Shaping a minibinder for a SnoaL-like polyketide cyclase

This site asks a binder to cover a greasy helical surface while satisfying the exposed backbone and charged arginines around it. The target is a SnoaL-like polyketide cyclase from Actinomycetes, and the binder has 70 residues. All structures and outcomes here are computed, with a model's rating of the interface standing in for any measurement of binding.

Target sequence: MSQILLASNEKPAVEELTAPVREFIAAVNADDLPAAMDRLAADSVHHGRISNYRPEGVRVLFRLLRGVLPDLRFEIRDMRVDGDRVVSRIVGTGTHTGSYLNKPPTNRPIAWESVDIATVGRDQHGAMVILERFWDVYADARTWEEIGFIPAVMC

Starting binder: DQKVHILNDEIVATLTDEQIKEVEEIGKEEAKSLTKLSGKFITIKLGDKKYIALVVLDEDNDVWVFLGPL

At the outset, binder W64 and F66 lie against the target helix carrying G57, V60 and L61. Binder N8 and L67 hydrogen-bond to target strand residues N52 and S51, while binder D9 and E59 form salt bridges with target R54 and R63. Each design is compared with the parent sequence, the best one so far.

What does F66Y do? It is predicted to diminish binding. The binder's phenylalanine rests against target Y53, G57 and L61, whereas the tyrosine design has no reliable placement. The added hydroxyl may be hard to accommodate in this largely nonpolar spot.

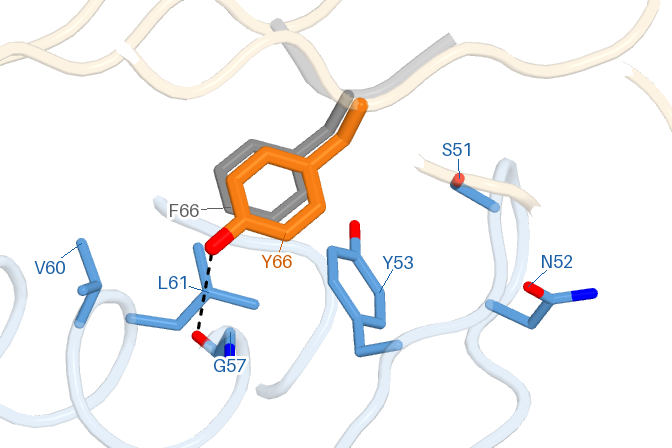
F66Y near target Y53, G57 and L61, with the old side chain gray, the new one orange and target residues blue. The close-ups each come from a single predicted structure, whose polar contacts are dashed; the description keeps to bonds found in a majority of the models.

How does E10I compare? It is level by the score, so the parent sequence stays. Both side chains only graze target N52, which suggests that this position in the binder's first helix contributes little. Elsewhere, binder F41 trades target P151 and C155 for F149.

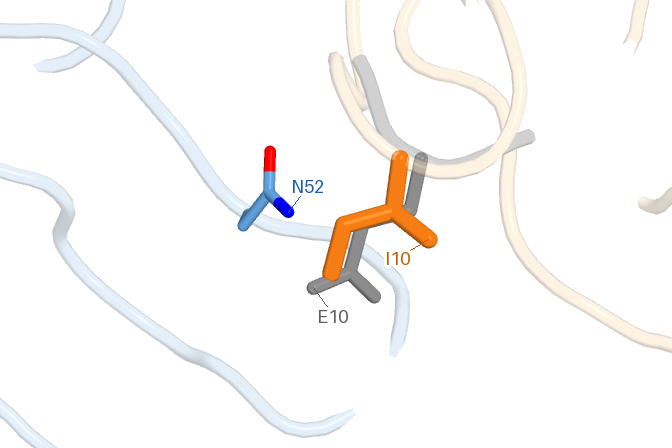
E10I beside target N52.

What follows from G68W? Affinity is expected to fall sharply. The glycine, in the binder's last strand, just brushes target I50, and with tryptophan the model finds no convincing pose. A large ring may crowd the neighboring hydrogen bond from binder L67 to target S51.

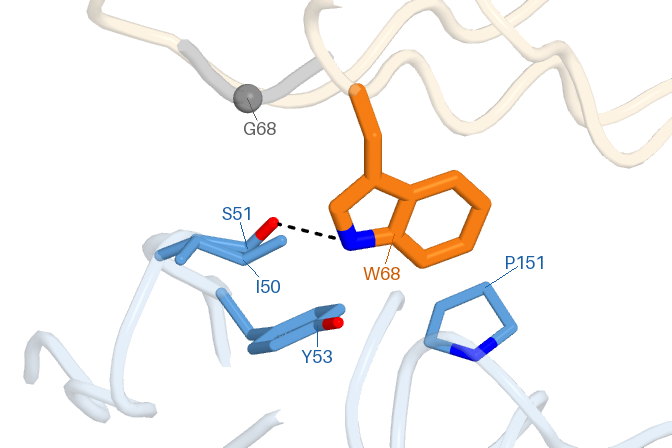
G68W with target I50, S51, Y53 and P151.

And D58Y? This design is inferior by the score. The binder's aspartate has only marginal contact with target R59 and V60, and the tyrosine version has no trustworthy pose. Losing a negative charge near an arginine could matter, though such faint contacts cannot settle the cause.

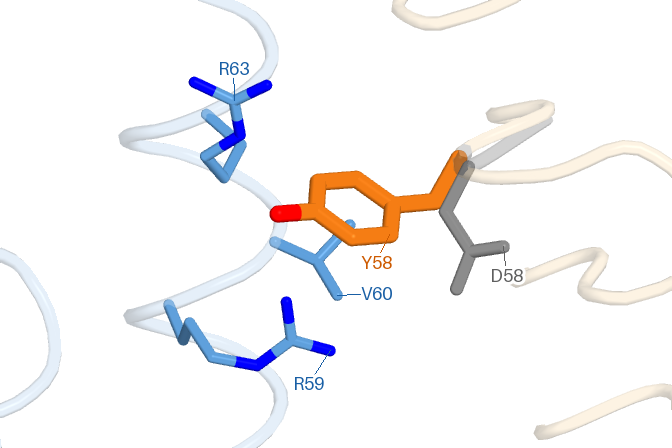
D58Y laid onto the earlier pose, near target R59, V60 and R63.

How does L37G/G39A/V56I fare? It is predicted to diminish binding greatly, and its placement is uncertain. In the parent sequence, L37 leans on target R63, G39 makes a backbone hydrogen bond with target L101, and V56 skims target V60 and L64. Glycine at 37 removes a packing side chain and may loosen the strand, but the three effects cannot be separated.

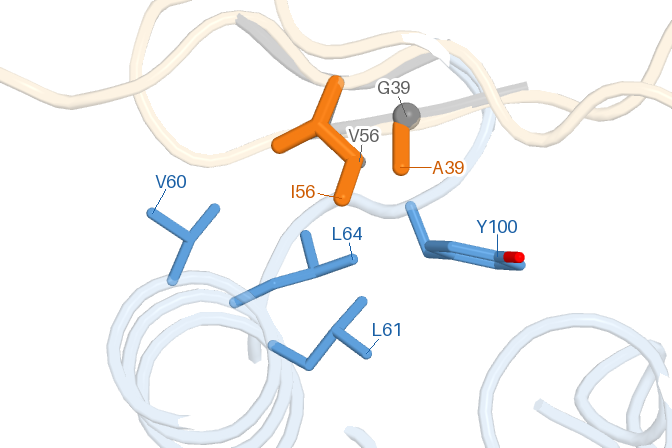
V56I and G39A laid onto the earlier pose, with target V60, L61, L64 and Y100.

What about L7Q/K40D/L54Q? It is far superior by the score and becomes the parent sequence. Binder L7 lay against target Y53, while Q7 packs on target R54 and hydrogen-bonds to its backbone. Binder position 54 exchanges packing on target C155 for a hydrogen bond to target Y100. Position 40 only grazes target L101 either way, and binder F41 loses contact with target P151 and C155. The glutamines plausibly suit the polar groups bordering the site, but no single mutation can take the credit.

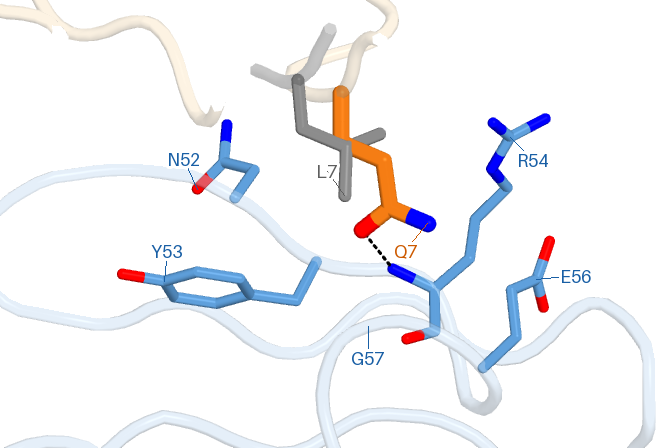
L7Q beside target N52, Y53 and R54.

What is the effect of S33G? It is expected to reduce affinity severely, and no dependable pose emerges. Binder S33 had a backbone hydrogen bond with target N102 in the starting design but has no steady contact in the parent sequence, so contacts do not explain this. Glycine may destabilize the binder's second helix.

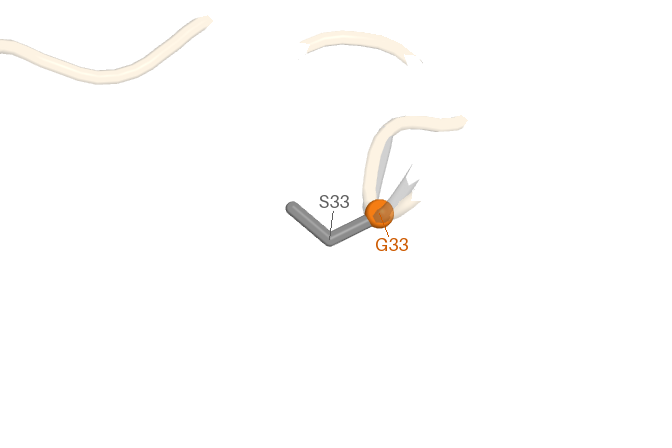
S33G laid onto the earlier pose, with no target residue close enough to draw.

Where does Q7I/D58N/L67N land? It is far inferior by the score, with no clear docking position. Isoleucine cannot offer the side-chain hydrogen bond available to binder Q7 at target R54, and D58N removes a charge near target R59. Binder L67 bonds to target S51 through its backbone, which asparagine retains, although it favors strands less. Any of these could contribute.

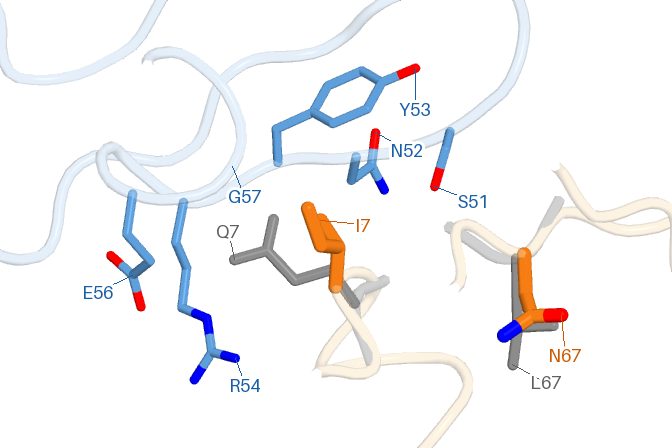
Q7I and L67N laid onto the earlier pose, with target S51, N52, Y53 and R54.

What happens with N8E? A large loss of binding is predicted. Binder N8 both packs on and hydrogen-bonds to target N52, and the glutamate design cannot be placed reliably. A longer, charged side chain probably fits poorly where this binder loop meets the target strand.

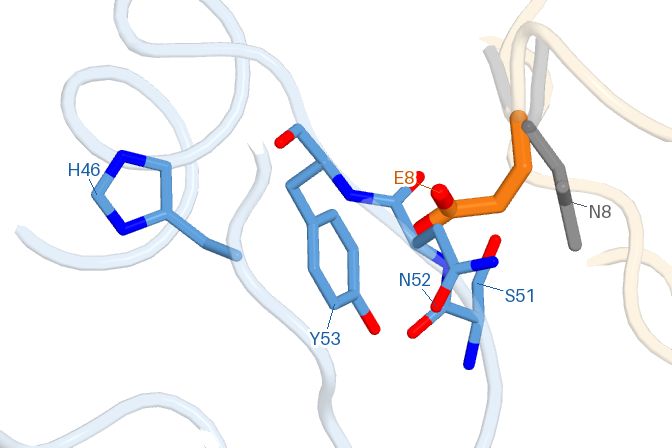
N8E laid onto the earlier pose, near target H46, S51, N52 and Y53.

How does Q7T perform? Expected affinity is essentially unchanged, and the parent sequence keeps Q7. Threonine still packs on target R54, but hydrogen-bonds to the backbone of target N52 instead of R54. Binder D58 also gains contact with target V60. One neutral polar side chain can apparently substitute for another here.

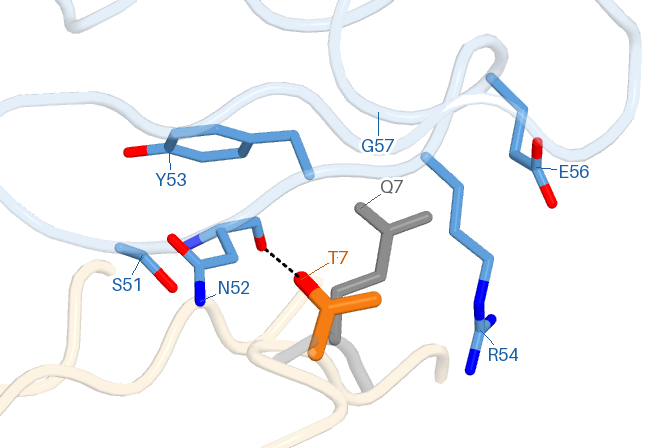
Q7T with target N52, Y53 and R54.

And Q7E? It is predicted to diminish binding drastically, leaving no credible pose to replace the contacts with target R54. Glutamate has nearly the shape of glutamine, but its side chain cannot donate a hydrogen bond, as those of glutamine and threonine can. Its charge may also be repelled by nearby target E56.

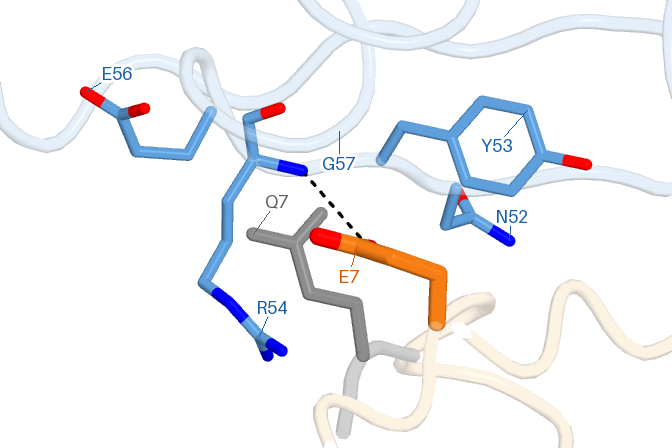
Q7E near target R54, E56 and G57.

What comes of F66D? By the score it is far inferior, and its pose is unresolved. Aspartate gives up the ring that covers target Y53, G57 and L61. Burying a charge there would probably cost much of its hydration for little return.

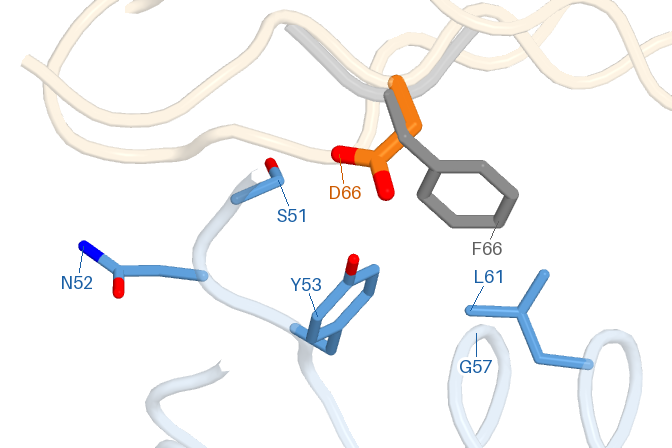
F66D laid onto the earlier pose, facing target Y53, G57 and L61.

How does L37I/V56I/L67V turn out? Affinity is expected to drop steeply, and the model settles on no pose. In the parent sequence, L37 packs on target R63, V56 packs on target L64, and L67 bonds to target S51. All three replacements stay hydrophobic, so altered size or branching is a likely cause, though the position responsible is unknown.

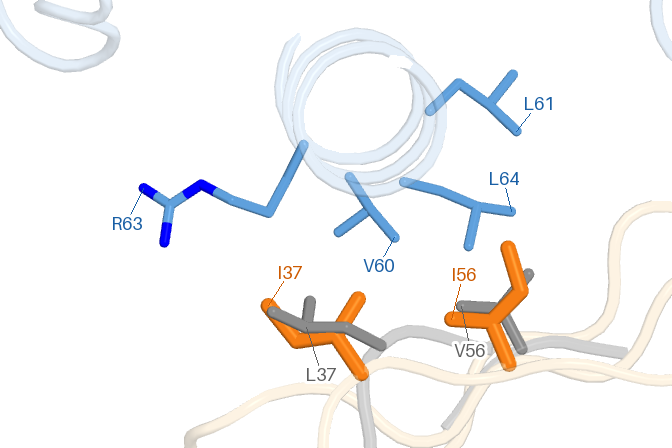
V56I and L37I with target V60, L61, R63 and L64.

What does F66V bring? It is predicted to diminish binding. The binder adopts a different pose, with valine against target L101 instead of Y53, G57 and L61. Together with the tyrosine and aspartate results, this suggests that the original spot needs a side chain both large and nonpolar.

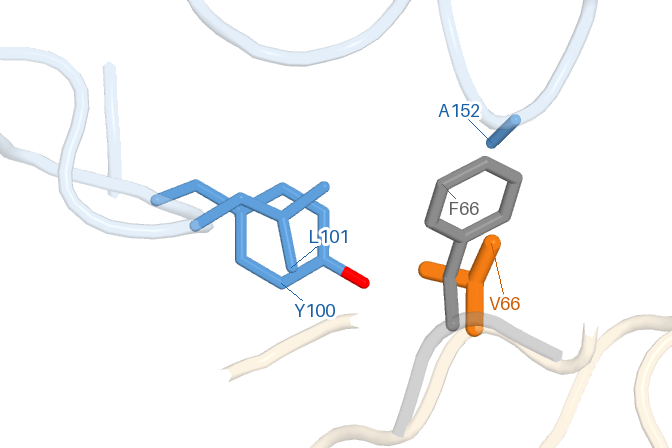
F66V with the old binder laid onto the new pose, near target Y100, L101 and A152.

What of D9I/E10Y/F41L? The design is far inferior by the score and lacks a reliable pose. It removes the charge that pairs binder D9 with target R54, and shrinks F41, which packs on target L101 in the parent sequence. E10 only skims target N52 and tolerated isoleucine earlier, making the other two mutations likelier causes, though none is tested alone.

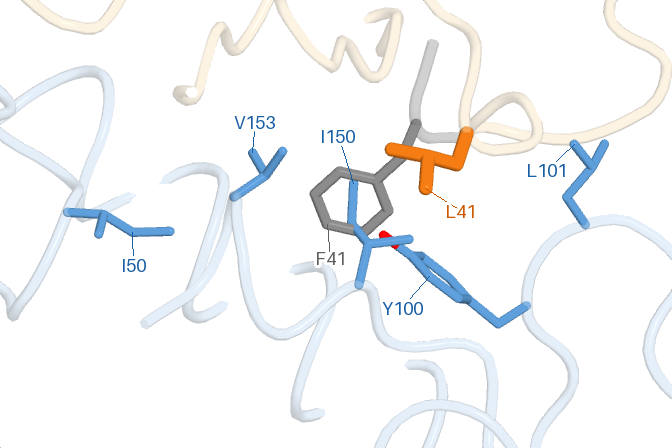
F41L among target I50, Y100, L101 and V153.

How does N8Q/L37F/F66S compare? It is expected to reduce affinity greatly, and its placement is unclear. The mutations lengthen the side chain at target N52, add bulk against target R63, and remove the ring from target Y53, G57 and L61. Earlier results make F66S a suspect, but the others may share the cost.

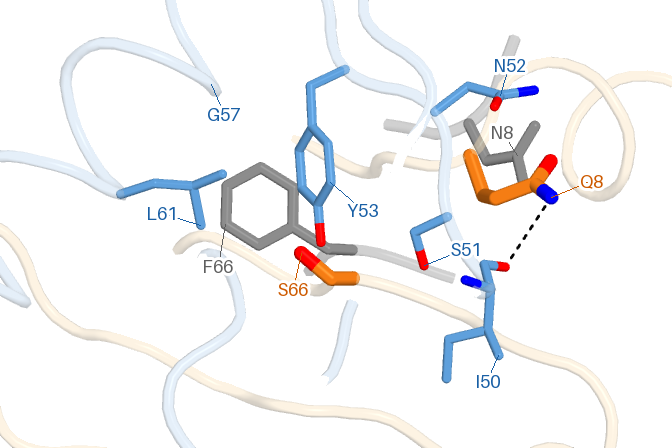
N8Q and F66S with target N52, Y53, G57 and L61.

What does G39A do alone? It is predicted to boost binding and is carried forward. The binder's glycine only brushes target L64, Y100 and L101, whereas alanine packs on Y100, probably filling a small gap. Binder Q54 loses its hydrogen bond to Y100, so that bond appears dispensable. G39A also appeared in the unfavorable L37G/G39A/V56I design, where its companions or the different parent sequence may have masked a benefit.

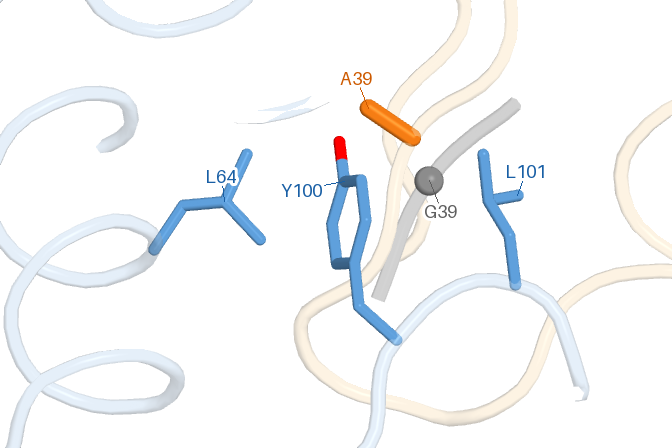
G39A with target L64, Y100 and L101.

The best design overall carries L7Q/G39A/K40D/L54Q. It is far superior to the start by the score, and its interface is modelled with confidence.

Final binder: DQKVHIQNDEIVATLTDEQIKEVEEIGKEEAKSLTKLSADFITIKLGDKKYIAQVVLDEDNDVWVFLGPL

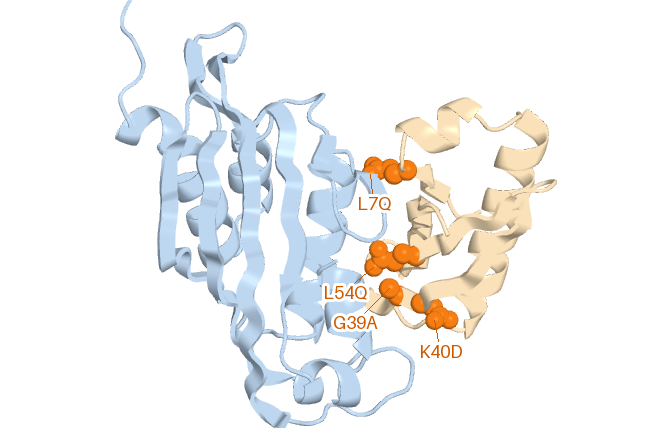
The final complex, with the target pale blue, the binder pale orange and side chains that differ from the start as orange spheres.

For this target, the predictions favor a closely fitted hydrophobic center. Phenylalanine at binder position 66 covers target Y53, G57 and L61, and alanine at 39 meets target Y100. The final model also places binder W64 over target E56, G57 and V60, F41 against target I50 and A152, and L37 and V56 against target L64, although these positions are not tested singly.

Around that center, the predictions favor polar partners: glutamine or threonine at binder position 7, asparagine at 8 against target N52, and a backbone hydrogen bond from 67 to target S51. Acidic side chains at binder positions 9 and 59 pair with target R54 and R63 in the model. The predictions argue against glutamate at binder positions 7 or 8, smaller or more polar residues at 66, bulky aromatics at 58 or 68, and glycine at 33.